Researcher: What stands out on this target is an arginine in an exposed loop, with a valine just before it and a proline and an aspartate just after. Grease and both charges sit within a few residues. The protein is a DUF4440 domain-containing protein from Streptosporangiaceae, and the binder is a nanobody. Here are both chains, numbered sequentially from the first residue shown.

Target: MTRTEEVRAEVVRHHQVIEQWLAGRASRASFGRFAAAHAPGFTMVAPDGRLLSRGDVLAEVESAYGVRPDARIEIRAVTVVITTPGLVVARYEEWQDDEGRLATVVLQDGPAGWRWLHLHETRCDDTGPGS

Starting binder, our first parent sequence: QVQLQESGGGLVQAGGSLRLSCAASGNIDSSYIMGWYRQAPGKEREFVASIRWSGSAYYADSVKGRFTISRDNAKNTVYLQMNSLKPEDTAVYYCAVFPLRPFSSSDGAFYWGQGTQVTVSS

This is the structural model for those sequences.
């Protein structure tokens, strides 16, 4: 499996967990797996410009259980930007209801698997070709 | 900041109807979903219905065909019409306002009402 394929699989897996949670299709016990995927120092820049802590992100996702019964998240265009020992920086697109977000992620590659260290998302307002 | 006030709960016999209302104060726009959840004693809070700004509505399987959610965007108010009520519908009903997507609103907040009791006697 190429590095890009490994990273795509992790990004897809992570968002499948979120999708099932938002739809109310996951058990509430599954939140622990979502939480464990985030490094203790995880931070996120949200599309509205806020810098969120790990606790902020987990609290908002936990509160969103079952709010979107029709939730579907599609991941597109996963690209590895750089690989160093123990870290990967990648870009991807996250799509819901024809609304996209452009994302840059820093992932830790360790013996216990992938951990999300930092996520930066911006809105994709362009509905142009190839979306 | 958003504050929510539910009304319309009460006691009704099985087969009866109730209409719940929830008025929201503050700025609510198309980036928010409004909805209803319920919690019976000893059970987890469960989804009942939600509605987008556009009027697109979604329902839990247990209430489809009996409950109708609607919203009046000019009044920042969401309604739940509950028909053919059953004893198992007995619960505290909570109004809720959520971002359409996580992290899409400037405050990122989920807003909950204090709840209104619905009791369906057999």
């Amino acid at each position: 499996m190429t590095r890009t394929e490994e990273v795509r699989a992790e990004v897809v897996r992570h968002h499948q967990v979120i999708e099932q949670w938002l739809a109310g299709r996951a058990s509430r016990a599954s939140f622990g797996r979502f939480a464990a995927a985030h490094a203790p120092g995880f931070t996120m820049v949200a599309p509205d410009g806020r810098l969120l802590s790990r606790g902020d992100v987990l609290a908002e996702v936990e509160s969103a259980y079952g709010v979107r019964p029709d939730a579907r998240i599609e991941i597109r265009a996963v690209t590895v930007v750089i690989t160093t020992p123990g870290l990967v920086v990648a870009r991807y697109e996250e799509w819901q209801d024809d609304e996209g977000r452009l994302a840059t992620v820093v992932l830790q590659d360790g013996p216990a698997g992938w951990r999300w260290l930092h996520l930066h998302e911006t809105r994709c307002d362009d509905t142009g070709p190839g979306s | 900041q958003v504050q929510l006030q539910e009304s319309g709960g009460g006691l009704v016999q099985a087969g009866g109807s109730l209409r719940l209302s929830c008025a929201a104060s503050g700025n609510i726009d198309s980036s928010y979903i409004m909805g209803w959840y319920r919690q019976a004693p000893g059970k987890e809070r469960e989804f009942v219905a939600s509605i987008r700004w556009s009027g697109s509505a979604y329902y839990a399987d247990s209430v489809k065909g009996r409950f109708t959610i609607s919203r009046d965007n000019a009044k920042n108010t969401v309604y739940l019409q509950m028909n053919s009520l059953k004893p198992e519908d007995t619960a505290v009903y909570y109004c809720a306002v959520f971002p359409l997507r996580p992290f899409s609103s400037s405050d990122g907040a989920f807003y909950w009402g204090q709840g209104t009791q619905v009791t369906v006697s057999s």

Modeller: That arginine is the target's Arg68, between Val67 and Pro69, with Asp70 next. Nearby strands carry Glu94, Glu99 and Arg101, and a helix offers Leu22. Keep in mind that every pose and every verdict I give is computed: it is a model's opinion of the interface, not a laboratory result.

Researcher: Trial 1 is P99T, in the binder's CDR3 loop. Pro99 only grazes the target's Glu60. Tell me what P99T does to affinity for the target.

Modeller: Lowers it, by prediction, so the parent sequence stays. The model finds no reliable pose with Thr99. The lost contact is too small to explain that; perhaps the loop needs proline's stiffness.

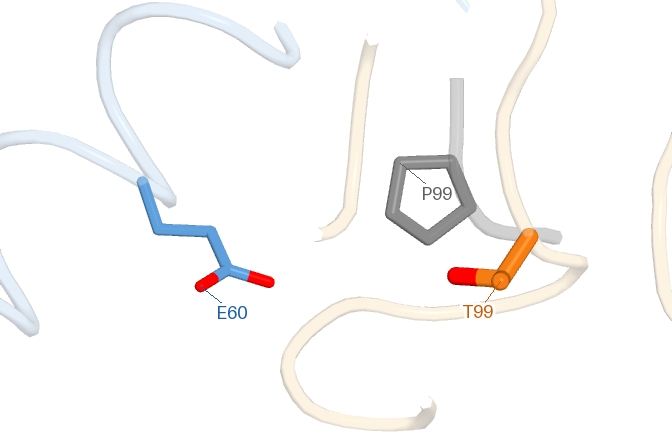
Close-up of P99T near the target's Glu60, with the old side chain in gray, the new one in orange and the target in blue. Only one of the repeated predictions is pictured each time, with dashes for its possible hydrogen bonds; a bond that most other predictions lack is treated as absent in the text.

Researcher: Trial 2 is next door in CDR3, F98Y. Phe98 packs against the target's Val67. What would you expect if F98Y were applied to the binder and then tested against the target?

Modeller: Expect weaker binding, likely, as the prediction has it. The parent sequence is kept. Tyr98 gives no dependable placement, so there are no new contacts to read. One plausible cost is a polar hydroxyl added to a side chain that was meeting a greasy valine.

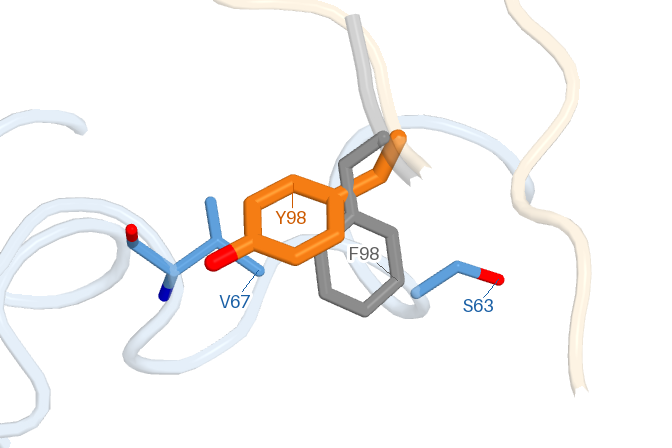
Close-up of F98Y laid onto the earlier design's pose, with the target's Ser63 and Val67.

Researcher: Trial 3 is F103S, also in CDR3. What does the old residue do?

Modeller: Phe103 fills a greasy patch made by the target's Met44, Leu52, Val57 and Val61, and also packs on Glu60. Its backbone hydrogen-bonds to Glu60 as well.

Researcher: For the F103S variant, which way does binding to the target move?

Modeller: Downward: predicted binding deteriorates, and the parent sequence stands. The pose becomes uncertain. Serine is small and polar, so it probably leaves that patch largely unfilled.

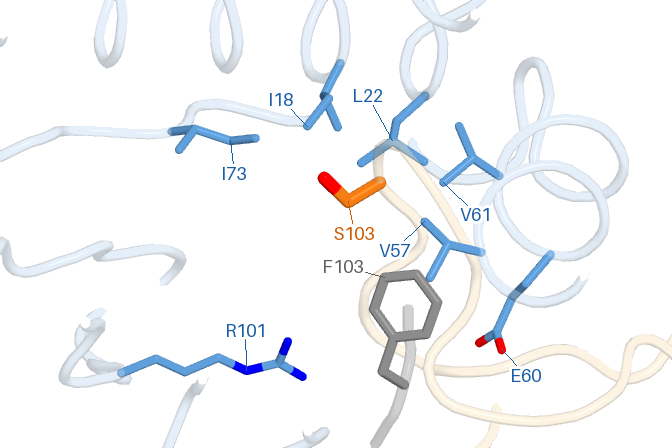
Close-up of F103S laid onto the earlier design's pose, with target residues including Leu22, Val57, Glu60 and Val61.

Researcher: Trial 4 keeps the position and tries a charge, F103D, in place of the same phenylalanine and its greasy contacts. Tell me what F103D does to affinity for the target.

Modeller: The model says it lowers it, and the parent sequence is unchanged. Asp103 has no trustworthy pose. A negative charge is likely a poor match for a greasy patch that also includes Glu60.

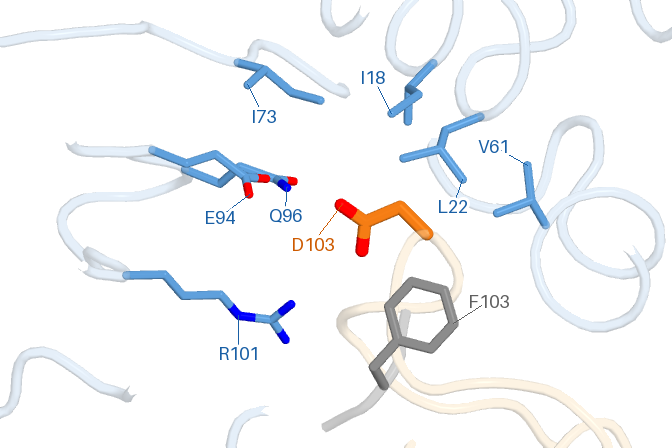
Close-up of F103D laid onto the earlier design's pose, with target residues including Leu22, Val61, Glu94 and Arg101.

Researcher: Trial 5 is F103L, which stays greasy where Phe103 packs on Met44, Leu52, Val57, Glu60 and Val61. What would you expect if it were applied and then tested against the target?

Modeller: Expect weaker binding, probably; that is the prediction, and the parent sequence remains. Leu103 doesn't settle into a confident position either. Greasiness alone seems not to be enough here, and the likely shortfall is the size and flat ring of phenylalanine.

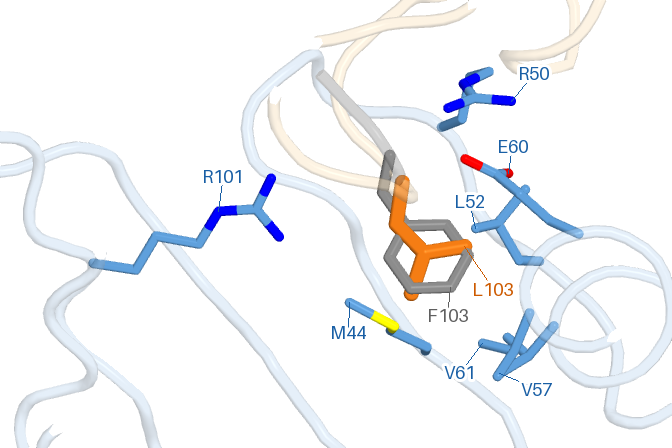
Close-up of F103L, with target residues including Met44, Leu52, Val57, Glu60 and Val61.

Researcher: Trial 6 returns to Pro99, which makes only that faint contact with the target's Glu60. The replacement is P99R, a positive charge close to a negative one. For this variant, what is the direction of any change in binding?

Modeller: Downward: binding is predicted to deteriorate, and the parent sequence holds. Arg99 yields no firm pose, so no salt bridge with Glu60 can be claimed. Charge attraction would have argued the other way. As with threonine, losing proline's rigidity is a possible cause, but the contacts don't prove it.

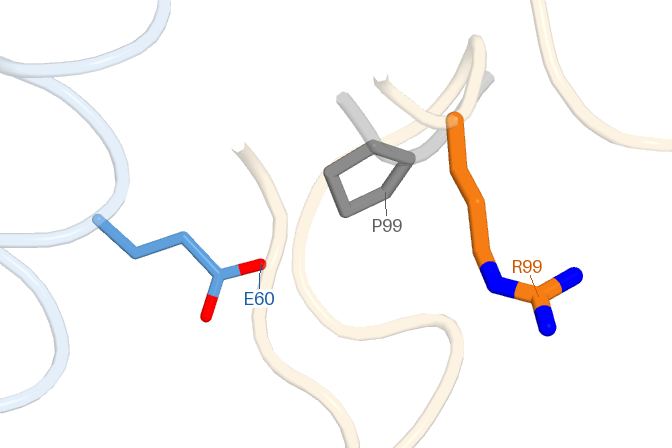
Close-up of P99R, with the target's Glu60.

Researcher: Trial 7 moves to CDR2 with S50G. Ser50 lightly brushes the target's Val67. Tell me what S50G does to affinity for the target.

Modeller: Leaves it about unchanged, by prediction, so the parent sequence is retained. Gly50 makes no lasting contact. Elsewhere, the binder's Phe47 now packs on Val67 and its Pro102 on Val61, while its Tyr58 loses a hydrogen bond to Asp70. Those gains and that loss may roughly cancel.

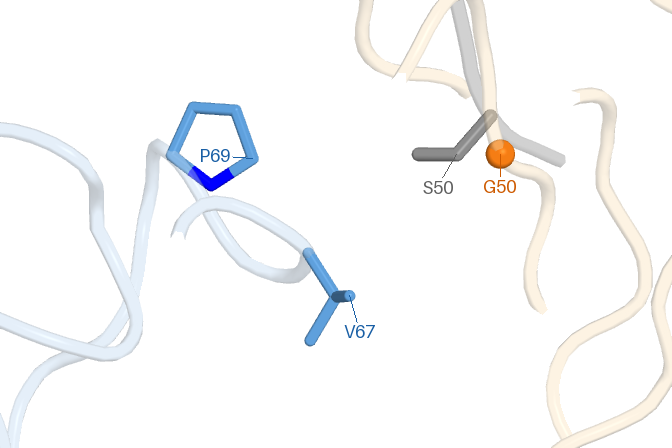
Close-up of S50G, with the target's Val67 and Pro69.

Researcher: Trial 8 is R101E in CDR3. Both chains have an Arg101, so be explicit.

Modeller: The binder's Arg101 forms salt bridges with the target's Glu94 and Glu99, and its side chain hydrogen-bonds to the backbone of Glu99. It also packs on Gln96 and on the target's own Arg101, despite the like charge.

Researcher: What would you expect if R101E were applied and then tested against the target?

Modeller: Expect weaker binding, likely, on the model's evidence. The parent sequence carries on. Glu101 gives no convincing pose. The simplest reading is charge: a third acid facing two glutamates should be repelled where arginine was attracted.

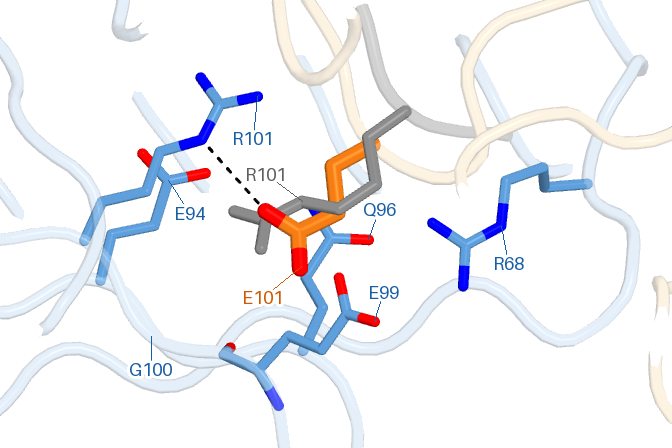
Close-up of R101E, with target residues including Glu94, Gln96, Glu99 and Arg101.

Researcher: Trial 9 is L100I, a subtle reshaping in CDR3. Leu100 contacts the target's Arg68 through a backbone hydrogen bond. For the L100I variant, which direction does binding take?

Modeller: No clear directional change is predicted, and the parent sequence stays in place. Ile100 keeps the same backbone hydrogen bond to Arg68. Since the recorded contact doesn't use the side chain, swapping one greasy side chain for another of equal size plausibly matters little.

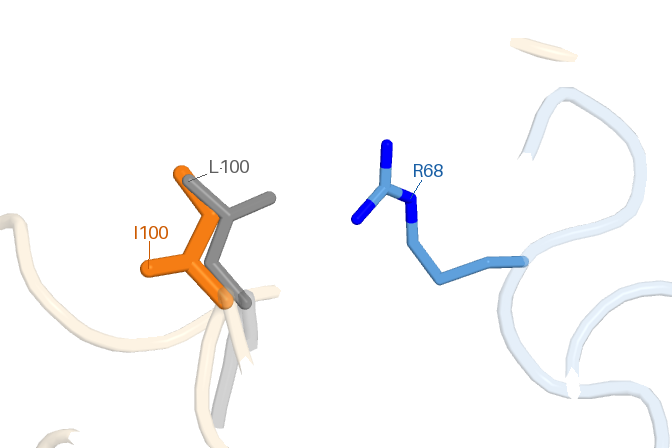
Close-up of L100I, with the target's Arg68.

Researcher: Trial 10 puts an aromatic at the binder's position 101, R101Y. The arginine there is the one bridging to the target's Glu94 and Glu99. Tell me what R101Y does to affinity for the target.

Modeller: Lowers it, the prediction says, and the parent sequence is untouched. Tyr101 has no secure pose. It is large and can hydrogen-bond, but it carries no positive charge to answer the two glutamates, which is the likely problem.

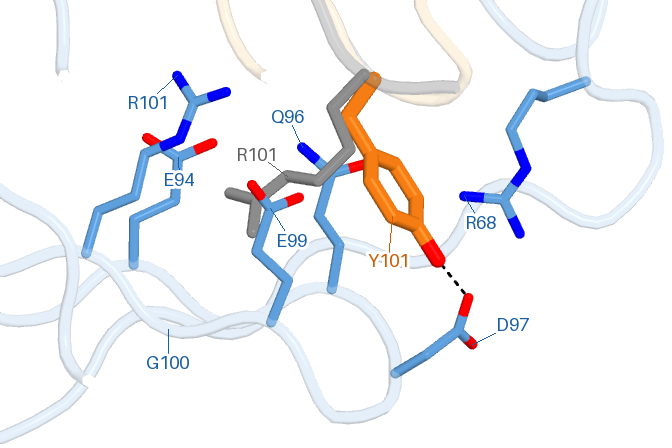
Close-up of R101Y, with target residues including Glu94, Gln96, Glu99 and Arg101.

Researcher: Trial 11 is S106D, further along CDR3. Ser106 hydrogen-bonds to the target's Arg50 through its backbone. What would you expect if S106D were applied and then tested against the target?

Modeller: Expect weaker binding, probably, going by the prediction; the parent sequence persists. Asp106 leaves the pose unresolved. An acid near Arg50 might have been expected to help, so the contacts don't explain this result.

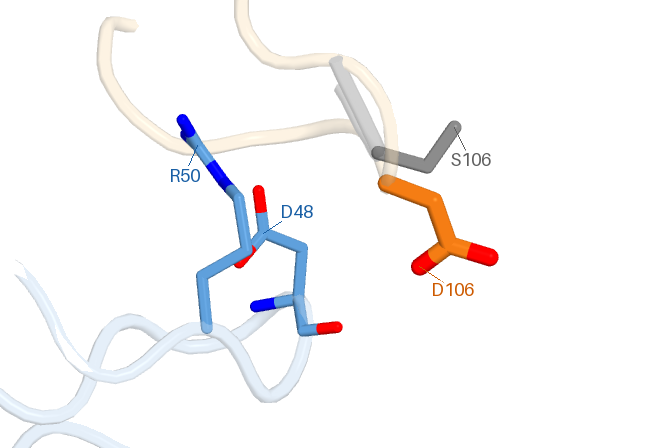
Close-up of S106D, with the target's Asp48 and Arg50.

Researcher: Trial 12 is R101L, swapping the binder's charged Arg101, with its contacts to Glu94, Gln96, Glu99 and the target's Arg101, for a greasy side chain. For this variant, which way does binding go?

Modeller: Downward: predicted binding deteriorates, and the parent sequence is kept. Leu101 finds no credible pose. Leucine can neither form a salt bridge nor hydrogen-bond through its side chain, so the glutamates probably go unanswered.

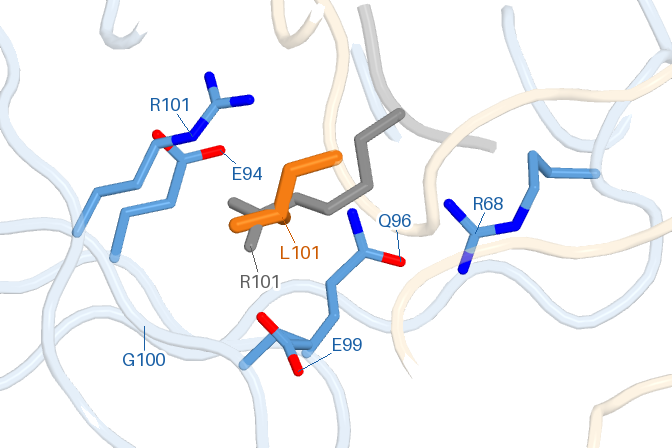
Close-up of R101L, with target residues including Glu94, Gln96, Glu99 and Arg101.

Researcher: Trial 13 is R101K, which preserves the positive charge opposite the target's Glu94 and Glu99. Tell me what R101K does to affinity for the target.

Modeller: It too is predicted to lower it, leaving the parent sequence as it was. Lys101 gets no confident placement. Charge alone seems insufficient; arginine's larger charged group, with more capacity for hydrogen bonds, may be what lets it serve several partners.

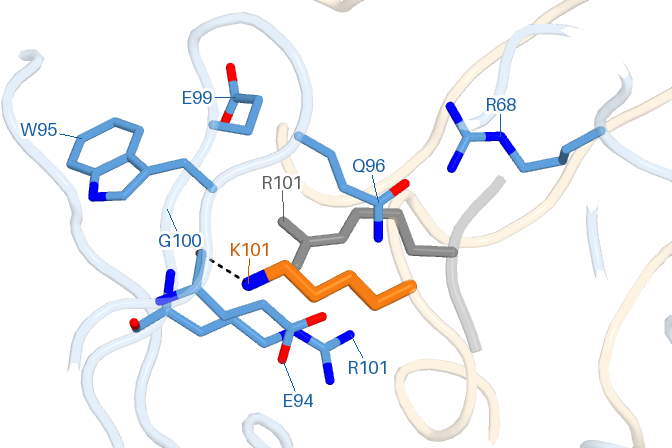
Close-up of R101K, with target residues including Glu94, Gln96, Glu99 and Arg101.

Researcher: Trial 14 is P102L in CDR3. Pro102 packs on the target's Leu22, and its backbone hydrogen-bonds to the target's Arg101. What would you expect if P102L were applied and then tested against the target?

Modeller: Expect much stronger binding, probably: the predicted gain is large. P102L is carried forward in a new parent sequence. Leu102 keeps both old contacts and adds packing on Glu60 and Val61. A longer greasy side chain likely covers more of that helix surface.

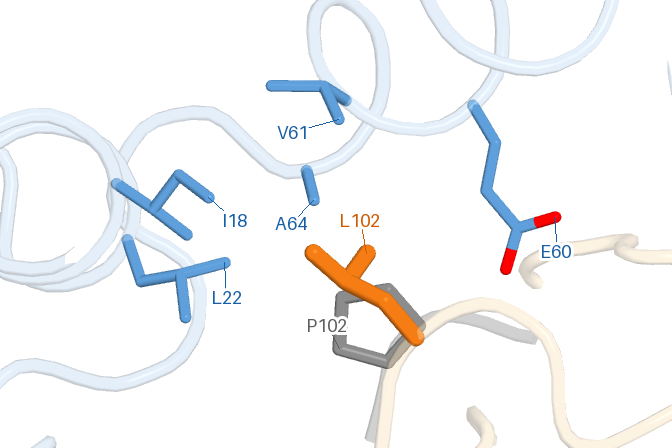
Close-up of P102L, with target residues including Leu22, Glu60 and Val61.

Researcher: Trial 15 tests the new residue with L102D. Leu102 now packs on the target's Leu22, Glu60 and Val61, with the backbone bond to Arg101. For the L102D variant, what is the direction of change?

Modeller: Sharply downward: a large loss of binding is predicted, and the parent sequence keeps Leu102. Asp102 has no dependable pose. A charged side chain suits Leu22 and Val61 poorly, and Glu60 would probably repel it.

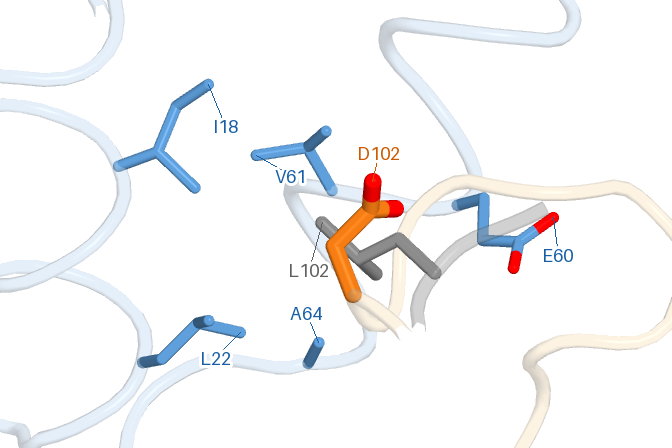
Close-up of L102D laid onto the earlier design's pose, with target residues including Leu22, Glu60 and Val61.

Researcher: Trial 16 is F110I, near the end of CDR3. In the current parent sequence, Phe110 packs on the target's Ala64 and Val67. Tell me what F110I does to affinity for the target.

Modeller: Raises it, by prediction, and plainly. F110I joins P102L in the parent sequence. Ile110 packs on the same two residues, while the binder's Ile33 gains packing on Arg68. A compact, greasy side chain may simply fit better beside small Ala64 and Val67.

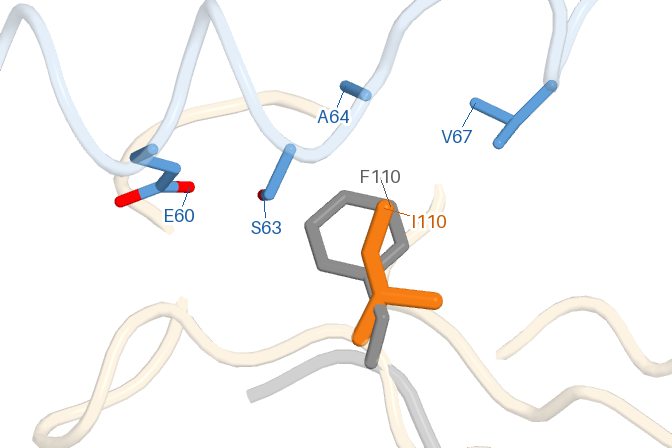
Close-up of F110I, with the target's Glu60, Ser63, Ala64 and Val67.

Researcher: Trial 17 revisits position 98 with F98V. Phe98 now packs on the target's Val67 and Arg68. What would you expect if F98V were applied and then tested against the target?

Modeller: Expect considerably stronger binding, probably; the model predicts a large gain. F98V enters the parent sequence beside P102L and F110I. Val98 still packs on Val67 and Arg68, and the binder's Trp112 now reaches Val67 too. The smaller side chain perhaps makes room for that.

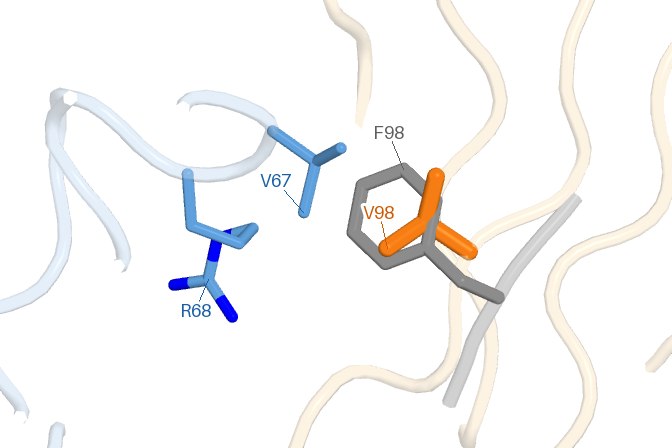
Close-up of F98V, with the target's Val67 and Arg68.

Researcher: Trial 18 is R101H. In this parent sequence, the binder's Arg101 bridges to the target's Glu94, packs on Gln96 and Arg101, and hydrogen-bonds to the backbone of Glu99. For the R101H variant, which way does binding move?

Modeller: Downward: weaker binding is predicted, and the parent sequence keeps Arg101. His101 does retain the bond to Glu99's backbone and packs on Gln96, Glu99 and Arg101, but the salt bridge to Glu94 is gone. Other contacts shift as well: Val98 loses Val67, Phe103 loses Val61 and Ser106 loses Arg50, despite new contacts from Leu100, Ser104 and Ala109. Histidine's weaker positive charge is a likely factor.

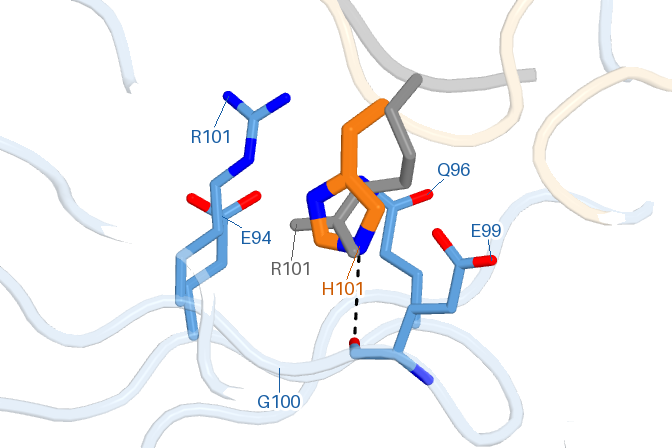
Close-up of R101H, with target residues including Glu94, Gln96, Glu99 and Arg101.

Researcher: Which design stands as the overall best?

Modeller: The parent sequence carrying P102L, F110I and F98V, predicted to bind far more strongly than the start.

Final binder: QVQLQESGGGLVQAGGSLRLSCAASGNIDSSYIMGWYRQAPGKEREFVASIRWSGSAYYADSVKGRFTISRDNAKNTVYLQMNSLKPEDTAVYYCAVVPLRLFSSSDGAIYWGQGTQVTVSS

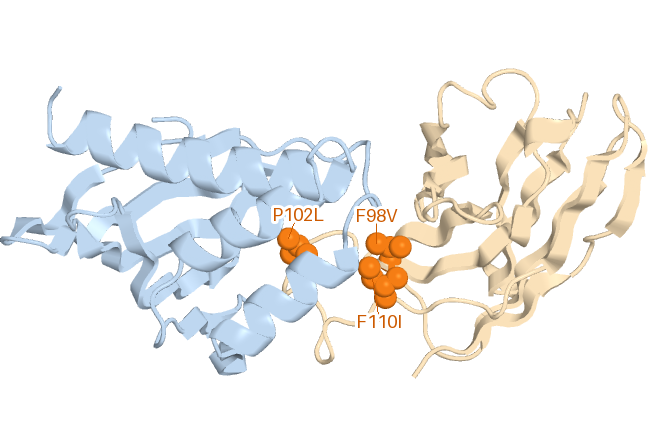
The whole final complex, with the target in pale blue, the binder in pale orange and the side chains that differ from the start as orange spheres.

Researcher: So what does this target want from a binder?

Modeller: The predictions favor arginine at binder position 101, facing Glu94 and Glu99; glutamate, tyrosine, leucine, lysine and histidine all fare worse. They favor phenylalanine at 103, in the patch around Met44, Leu52, Val57 and Val61, where leucine, serine and aspartate all fall short. At 102 they want leucine against Leu22 and Val61, rather than proline and certainly not an acid.

Researcher: And around Arg68?

Modeller: Compact, greasy side chains: valine at 98 and isoleucine at 110, each preferred to phenylalanine. Tyrosine at 98 also does badly, though it was tried only in the starting background. Leucine and isoleucine look equivalent at 100, and glycine is tolerated at 50.

Researcher: What should be avoided?

Modeller: Replacing Pro99, since threonine and arginine both hurt, and putting aspartate at 106, though the contacts explain neither clearly. The binder's Glu44, paired with Arg28, and its Arg52, paired with Asp70 and Asp97, look worth keeping, but no replacement tested them.